Biochemist: The target is a DUF1488 domain-containing protein from Cupriavidus: MPKSFSIHSPQPSDDGEQVYFTIEANGAKSRGHISRSALDELAGGHIGDLGEVFDKHRDQIKEAAHLKWLVNPSLDPIVLSSDDF

The starting antibody Fv, with each chain numbered sequentially, is: VH: EVQLVQSGAEVKKPGASVKVSCKASGYTFNDFPMHWVRQAPGQGLEWIGGIDPNNGDTKYRQKFQGRVTMTADTSTSTVYMELSSLRSEDTAVYYCARYGLVPIGPGLWALEVVWGQGTLVTVSS VL: DVQVTQSPSSLSASVGDRVTITCRSSQSLLGLEGKTSLSWYLHKPGKAPQLLIYEGSTRASGVPDRFSGSGSGTDFTLTISSLQPEDFATYYCMQNKTTPITFGQGTKVEIK

Predicted structure:
């Protein structure tokens, strides 16, 4: 299987300020989270359920996480903010 | 044994292009990103960019954007860096480096960076 | 961009000396759980760079324990507790928290 980078298992935080997710890269698991402000920007300012926004924009979130992994594959967690989009 | 073997030294004139190869062996090529770093004479280390050989995704330092292209050939386990519109300031030793976490025991990971031997690119008029 | 600045630019030392090199980042390199995206490299003429320290303080495989890294946030230190003949080289700090990856300008450690 040539695919080596995936994200899954989004879990909104209890305080509503971020969404946690799992990263799998070449058989290794690590953690990611994306801020609410980044999700708000992806949703164009119309954010409801954070999990739904994450799922709708999963490919963009994966691409941003993948780029940070390329730069530093030892990051754990990979943290995404509005500056990463 | 993990090895990165680079192509030989190049002499170029300003305005030309150079394409440096980096052939990997001793590991699963697609599992690790490959980076390029250069050092000009009397200068420090400078990151040029990196590539994920699995899908060809790249990231370049902004000053090289538009002049650099990195590609990967999975069939030969080789990464290429092409730099165009060469200037005398591009005279440097160019290194490829494989950067990534490797297992060192049950549930234990360590960062390993493996470097190519370097390729001298000389740009002179 | 995140800049990392080393001090000093060069130093002269004798075998057995304790050597300290500092690196200051323009932005915090601290991640969650205290992990830090700062590394130290050794570079000798004619050879490829060698990773010494990553994540601020973790020694790479095969690196002697006389090398140690410390600091957090924006201020970092590489210490060589007892300088050996093979340690005369140029040392670089590097951040890879964000793109572009950036190196310090280098610290040349020369024999006195």
């Amino acid at each position: 299987m040539p695919k080596s980078f995936s994200i899954h298992s989004p879990q909104p935080s209890d305080d509503g300020e971020q969404v946690y997710f799992t990263i799998e890269a070449n058989g290794a698991k690590s953690r990611g989270h994306i801020s609410r402000s980044a999700l708000d920007e992806l949703a164009g300012g119309h954010i409801g359920d954070l999990g739904e926004v994450f799922d709708k924009h999963r490919d963009q979130i994966k691409e941003a996480a993948h780029l940070k992994w390329l730069v530093n594959p030892s990051l754990d967690p990979i943290v995404l903010s509005s500056d990463d989009f | 044994e993990v090895q990165l073997v680079q192509s030989g030294a190049e002499v170029k004139k300003p305005g030309a292009s150079v394409k440096v190869s980096c052939k990997a062996s001793g590991y699963t090529f697609n599992d690790f990103p490959m980076h390029w770093v250069r050092q000009a004479p009397g200068q420090g280390l400078e990151w040029i960019g990196g590539i994920d050989p699995n899908n060809g995704d790249t990231k370049y330092r902004q000053k090289f954007q538009g002049r650099v292209t990195m590609t990967a050939d999975t069939s030969t386990s080789t990464v290429y860096m092409e730099l165009s519109s060469l200037r005398s300031e591009d005279t440097a030793v160019y290194y490829c480096a494989r950067y990534g976490l490797v297992p060192i025991g049950p549930g234990l990971w360590a960062l390993e960076v493996v470097w190519g031997q370097g390729t001298l690119v000389t740009v002179s008029s | 961009d995140v800049q990392v600045t080393q001090s000093p630019s060069s130093l002269s030392a004798s075998v057995g000396d304790r050597v300290t090199i500092t690196c200051r980042s323009s932005q915090s390199l601290l991640g969650l759980e205290g992990k830090t995206s700062l590394s130290w490299y050794l570079h000798k003429p004619g050879k490829a760079p060698q990773l010494l320290i990553y994540e601020g303080s973790t020694r790479a495989s095969g690196v002697p324990d006389r090398f140690s890294g410390s600091g957090s946030g924006t201020d970092f230190t590489l210490t060589i507790s007892s300088l050996q003949p093979e340690d005369f080289a140029t040392y670089y700090c590097m951040q890879n928290k964000t793109t572009p990856i950036t190196f310090g300008q280098g610290t040349k450690v020369e024999i006195k």

Structural biologist: All the structures and binding effects we discuss are computed predictions, not laboratory measurements.

Biochemist: How do heavy Leu101Tyr and light Thr99Met together affect the thermodynamic favourability of binding?

Structural biologist: The starting design has no reliable pose, so neither original residue has contacts I can assign. Predicted favourability goes down. The variant's placement is also uncertain, leaving the loss unexplained, and the start remains the best design so far.

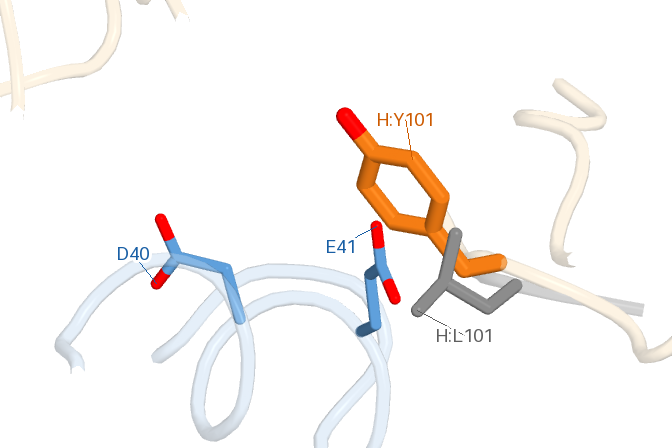
Heavy Leu101Tyr near target Asp40 and Glu41, with the old binder laid onto the new pose, the old side chain gray, the new one orange and target residues blue. Each close-up shows one of several predicted models, with close polar atoms joined by dashes; only those that persist from model to model count as bonds in the text.

Biochemist: Imagine the start with only heavy Gly100Met and Leu101Trp. How would its affinity compare?

Structural biologist: Again the original contacts are unknown, and predicted affinity is lower. Enlarging these CDR-H3 residues yields no dependable pose, so we keep the start.

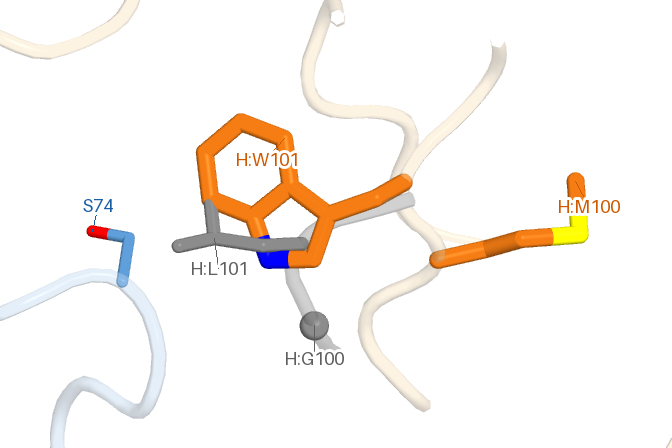
Heavy Gly100Met and Leu101Trp near target Ser74, with the old binder laid onto the new pose.

Biochemist: Would you expect heavy Asp57Leu, in CDR-H2, to destabilise the complex?

Structural biologist: The aspartate's partners are unknown, but no, the complex is predicted to be greatly stabilised. A credible pose appears, with the leucine against target Glu63, His66 and Leu67. Leucine plausibly supplies a nonpolar surface while removing a negative charge near the glutamate. This becomes the best design so far.

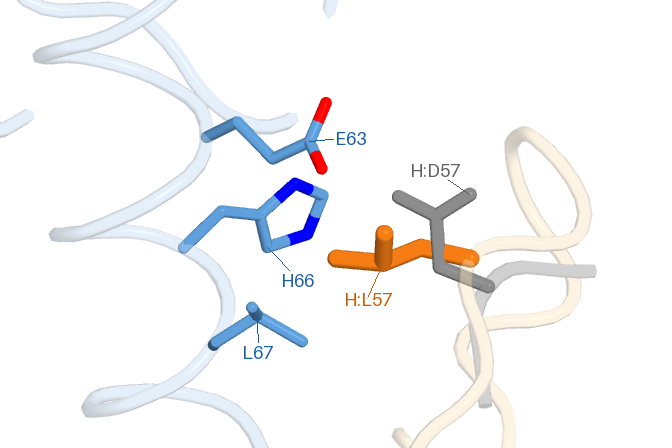
Heavy Asp57Leu with target Glu63, His66 and Leu67.

Biochemist: On that background, what does heavy Lys59Met do to the favourability of binding?

Structural biologist: This CDR-H2 lysine rests against Leu67 in a target helix. Computed favourability falls, so lysine stays. Methionine keeps that contact and adds target Val71, so the contacts don't explain the loss.

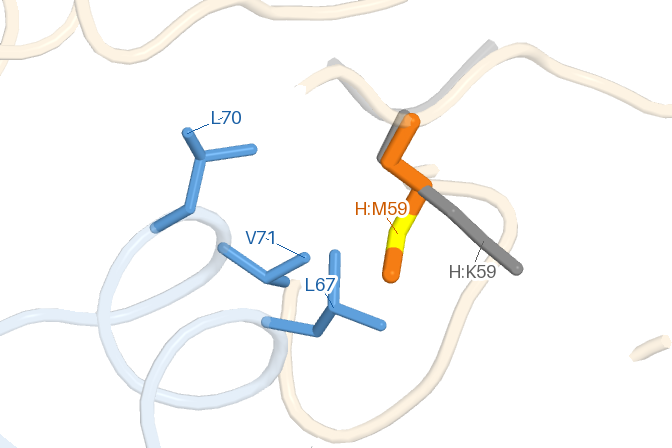
Heavy Lys59Met with target Leu67, Leu70 and Val71.

Biochemist: Suppose we change only heavy Phe32Ser and light Glu33Ser. How does affinity compare?

Structural biologist: The CDR-H1 phenylalanine grazes target Asn26, and the CDR-L1 glutamate forms a salt bridge with target Arg31. Predicted affinity is higher, and both mutations carry forward.

Heavy Ser32 brushes target Asn26 and Trp69, while light Ser33 skims target Leu75, Pro77 and Val79. Heavy Pro33, Asp52 and Asn54 gain contacts with target Pro73, Trp69 and Asn26, respectively, though the salt bridge and some packing elsewhere disappear. Smaller side chains may let the antibody settle differently, but neither mutation can be credited alone.

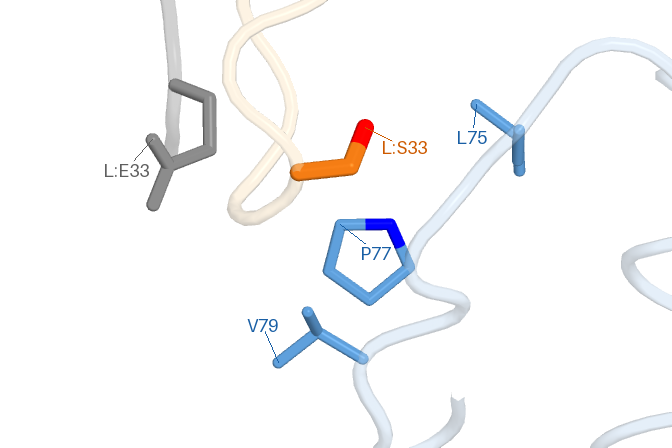
Light Glu33Ser with target Leu75, Pro77 and Val79, the old binder superimposed on the new pose.

Biochemist: Would heavy Tyr99Leu with heavy Leu101Val destabilise that complex?

Structural biologist: In CDR-H3, the tyrosine lies against target Pro73 and the leucine against target Ser74. Yes, the predicted destabilisation is large. Heavy Leu99 has no steady contact, although heavy Val101 keeps target Ser74 and adds a backbone hydrogen bond to it. The light chain loses contacts with the same loop. Losing the aromatic ring against proline may matter, but the mutations aren't separated.

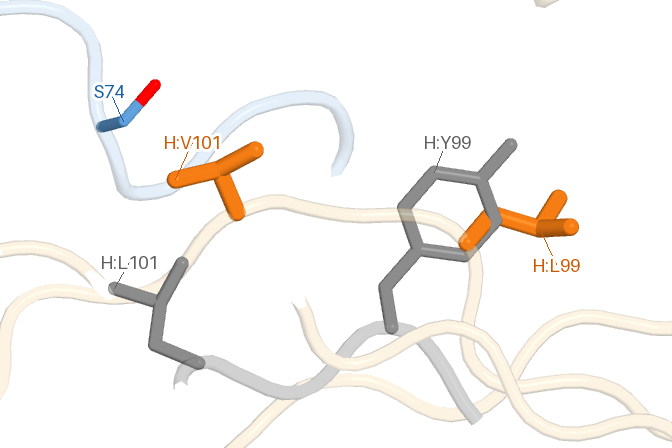
Heavy Tyr99Leu and Leu101Val with target Ser74, the old binder superimposed on the new pose.

Biochemist: How does light Leu32Ile affect favourability?

Structural biologist: This CDR-L1 leucine touches Val79 on a target strand. Modelled favourability goes down. Isoleucine still reaches the valine, while heavy-chain contacts around target Asn26 rearrange. Branching nearer the backbone may fit less comfortably.

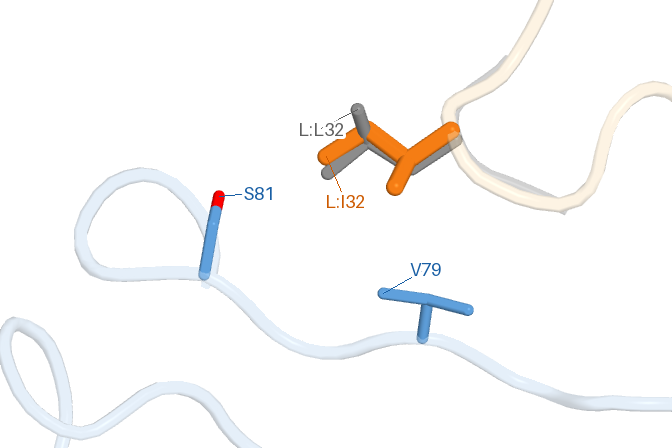
Light Leu32Ile with target Val79 and Ser81.

Biochemist: Picture the best design so far with just light Ile101Trp. What happens to affinity?

Structural biologist: That CDR-L3 isoleucine sits against target Val71. Expected affinity is lower. Tryptophan hydrogen-bonds to the valine's backbone, but despite gains elsewhere, contacts with target His66, Ser74 and Leu75 are lost. The large ring may displace its neighbours.

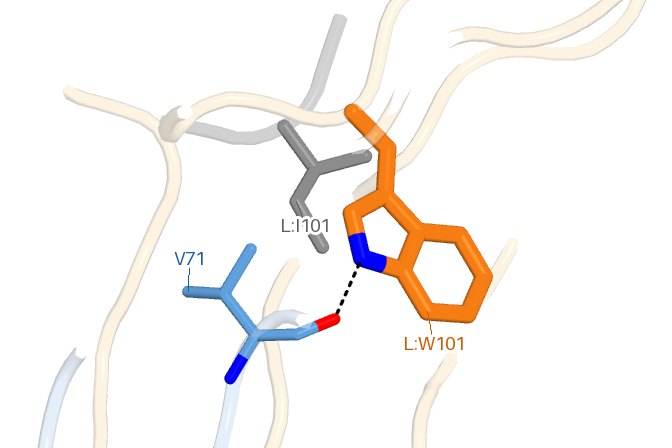
Light Ile101Trp with target Val71.

Biochemist: Would you expect heavy Asn54Asp plus light Asn96His to destabilise the complex?

Structural biologist: Heavy Asn54 hydrogen-bonds to target Asn26; light Asn96 bonds to the backbone of target Val71 and touches Asn72. Yes, predicted stability drops sharply. Histidine preserves those light-chain contacts, but aspartate switches to target Ser4, and light Glu55 loses its bond to target Ser74. Replacing an amide with a charge may be responsible, though that change isn't isolated.

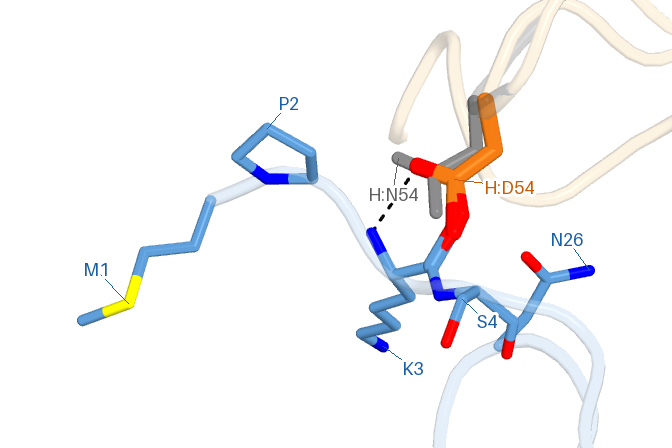
Heavy Asn54Asp with target Lys3, Ser4 and Asn26.

Biochemist: How does favourability respond to heavy Asp52Glu with light Leu32Trp?

Structural biologist: The CDR-H2 aspartate hydrogen-bonds to target His66 and nestles against it and Trp69; the leucine meets target Val79. Computed favourability falls steeply, and no reliable pose remains. Either larger side chain could be crowding its site.

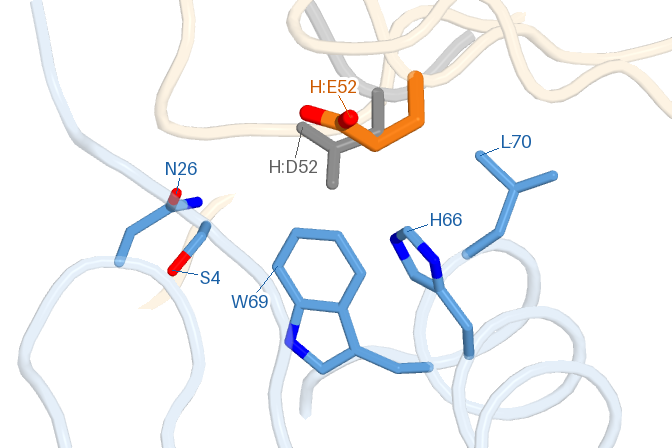
Heavy Asp52Glu with target Asn26, His66, Trp69 and Leu70.

Biochemist: Imagine heavy Pro33Trp as the only difference. How would affinity compare?

Structural biologist: This CDR-H1 proline sits among target Trp69, Leu70 and Pro73. Predicted affinity is far lower, and the antibody can no longer be placed with confidence. Tryptophan probably cannot fit that space.

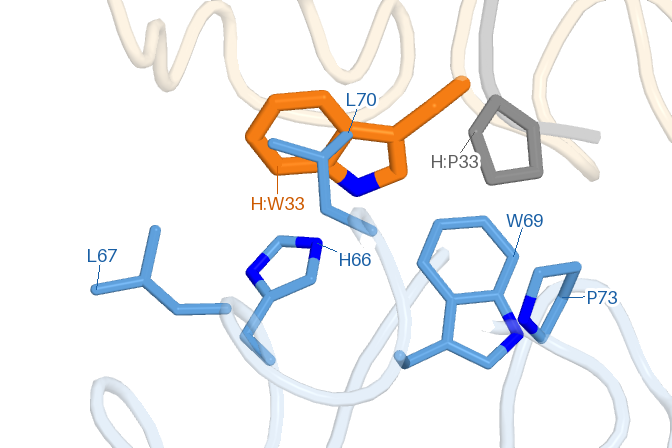
Heavy Pro33Trp laid onto the earlier design's pose, with target Trp69, Leu70 and Pro73.

Biochemist: Would heavy Pro33Ile, replacing the same proline among those target residues, destabilise the complex?

Structural biologist: Yes, severely, according to the prediction, and the pose is again uncertain. Since a much smaller hydrophobic replacement also fares badly, proline's compact ring or its backbone constraint seems important.

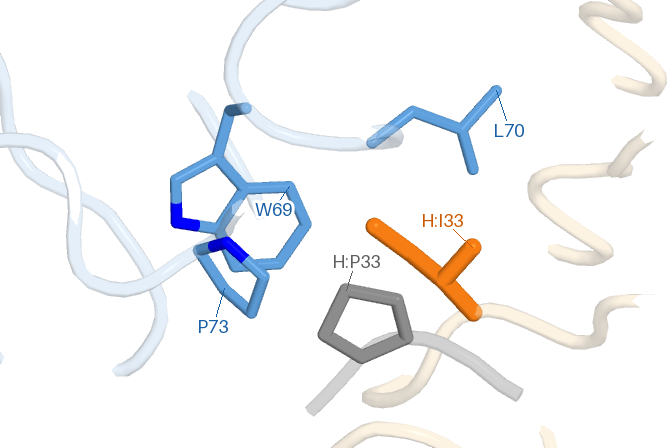
Heavy Pro33Ile with target Trp69, Leu70 and Pro73.

Biochemist: What does heavy His35Leu do to favourability?

Structural biologist: The CDR-H1 histidine hydrogen-bonds to the backbone of target Leu70. Predicted favourability goes down a long way. Leucine only grazes that residue, and light Lys35 loses target Leu75. A leucine side chain cannot hydrogen-bond, so it probably leaves a backbone group near the helix end unsatisfied.

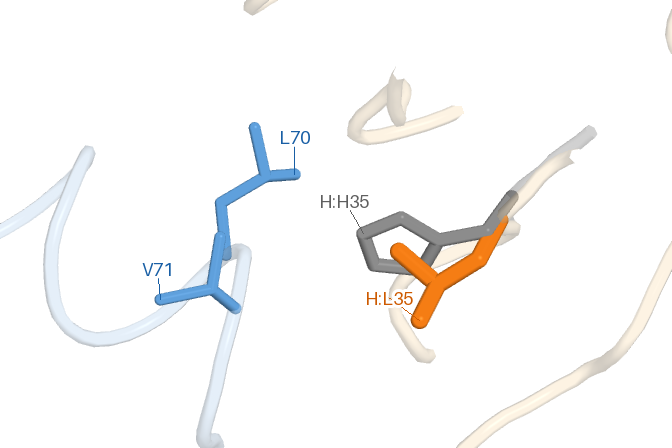
Heavy His35Leu with target Leu70 and Val71.

Biochemist: Take heavy Asn54Asp with light Asn96Thr. How would that design's affinity compare?

Structural biologist: The heavy asparagine engages target Asn26, and the light one target Val71 and Asn72. Modelled affinity is much lower, with no trustworthy pose. Both designs containing heavy Asp54 fare badly, but both also replace light Asn96, so either position could be responsible.

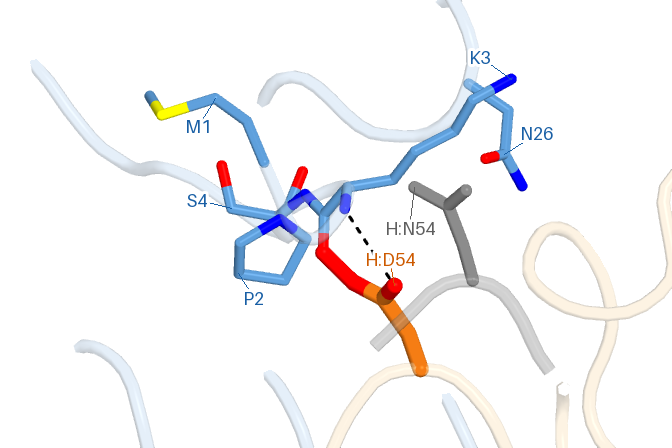
Heavy Asn54Asp with target Met1, Pro2, Lys3, Ser4 and Asn26.

Biochemist: Would heavy Ser32Lys and Thr58Asn make the complex less stable?

Structural biologist: The serine only brushes target Asn26 and Trp69, and the threonine target Leu67 and Leu70. Yes, predicted stability declines. Lysine still skims target Trp69 and asparagine target Leu70, while bonds to target Asn26 rearrange and light Glu55 releases target Ser74. The cost may therefore be indirect.

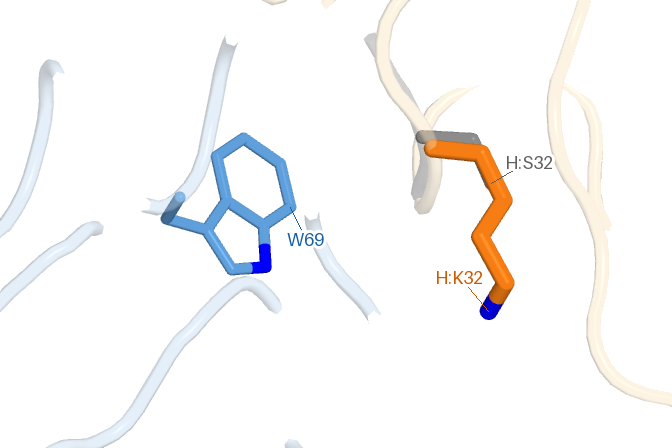
Heavy Ser32Lys with target Trp69.

Biochemist: How is favourability affected by light Ser33Ile?

Structural biologist: The serine lightly touches target Leu75, Pro77 and Val79. Computed favourability decreases. Isoleucine packs against target Pro77, but light Lys35 loses target Leu75, and heavy Asp31 loses its backbone bond to target Asn26. The added bulk may cost more elsewhere than it gains locally.

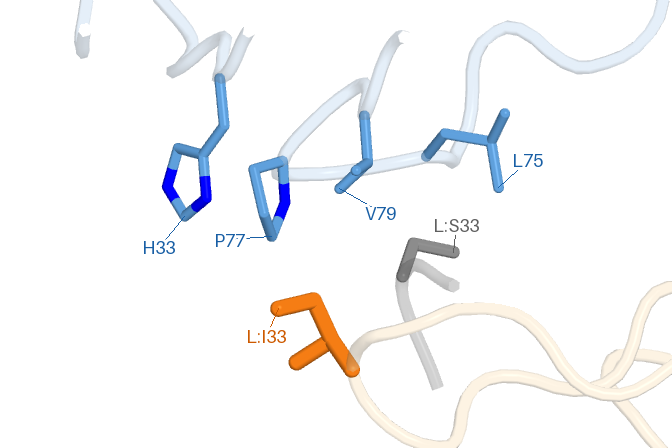
Light Ser33Ile with target His33, Leu75, Pro77 and Val79.

Biochemist: Imagine only light Lys35Gln changes. Where would affinity stand?

Structural biologist: This CDR-L1 lysine leans on target Leu75. Predicted affinity is higher, making this the best design so far. Glutamine keeps that contact and hydrogen-bonds to the backbone of target Ser74 and Asp76. Its amide can both donate and accept, which probably suits the exposed loop backbone.

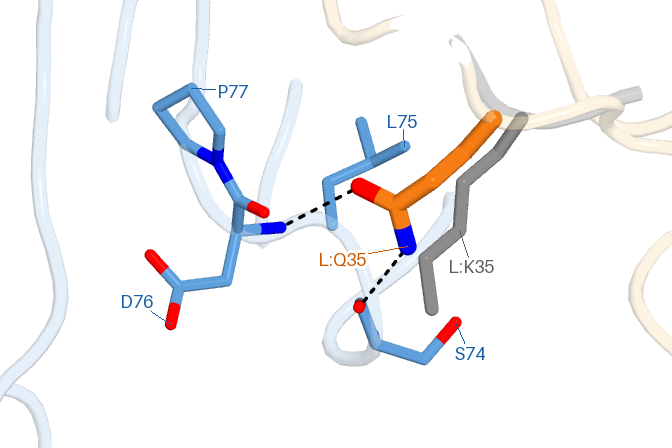
Light Lys35Gln with target Ser74, Leu75, Asp76 and Pro77.

Biochemist: Would adding heavy Asp31Tyr destabilise that complex?

Structural biologist: This CDR-H1 aspartate bonds to target Asn26 through its own backbone. No, predicted stability stays about the same, and the mutation isn't kept. Tyrosine adds packing on that asparagine and retains the bond, which presumably depends little on the side chain.

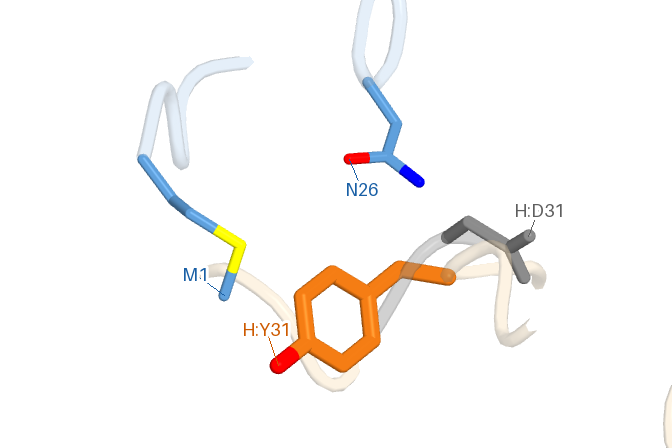
Heavy Asp31Tyr with target Met1 and Asn26.

Biochemist: Which design is best overall?

Structural biologist: The one carrying heavy Phe32Ser and Asp57Leu with light Glu33Ser and Lys35Gln. It has a confidently modelled interface and is predicted to bind far better than the start: VH: EVQLVQSGAEVKKPGASVKVSCKASGYTFNDSPMHWVRQAPGQGLEWIGGIDPNNGLTKYRQKFQGRVTMTADTSTSTVYMELSSLRSEDTAVYYCARYGLVPIGPGLWALEVVWGQGTLVTVSS VL: DVQVTQSPSSLSASVGDRVTITCRSSQSLLGLSGQTSLSWYLHKPGKAPQLLIYEGSTRASGVPDRFSGSGSGTDFTLTISSLQPEDFATYYCMQNKTTPITFGQGTKVEIK

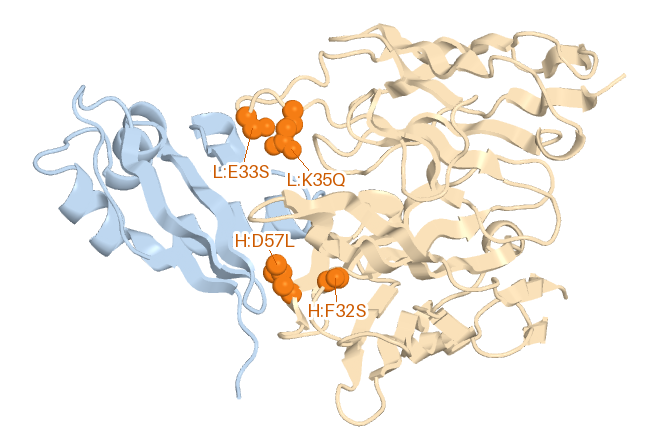
The whole final complex, with the target pale blue, the binder pale orange and side chains that differ from the start as orange spheres.

Biochemist: What does this target want from a binder?

Structural biologist: The predictions favour close packing along the target helix from His66 to Val71, plus hydrogen bonds to the following loop. On the helix, that means nonpolar heavy Leu57 and light Ile101, compact heavy Pro33, and hydrogen-bonding heavy His35. Heavy Asp52 and light Asn96 also supply polar contacts there, though their evidence comes from paired mutations.

Along the loop, light Gln35 offers an amide to the backbone, light Ser37 and Glu55 bond to target Asn72 and Ser74, and heavy Tyr99 and Leu101 cover target Pro73. At the edges, light Leu32 meets target Val79, and heavy Asn54 bonds to target Lys3 and Asn26.

The predictions also favour keeping heavy position 32 and light position 33 small, and retaining heavy Lys59. They disfavour aspartate at heavy 57, replacing heavy Pro33, removing the hydrogen bond at heavy 35, and adding bulk at light 101.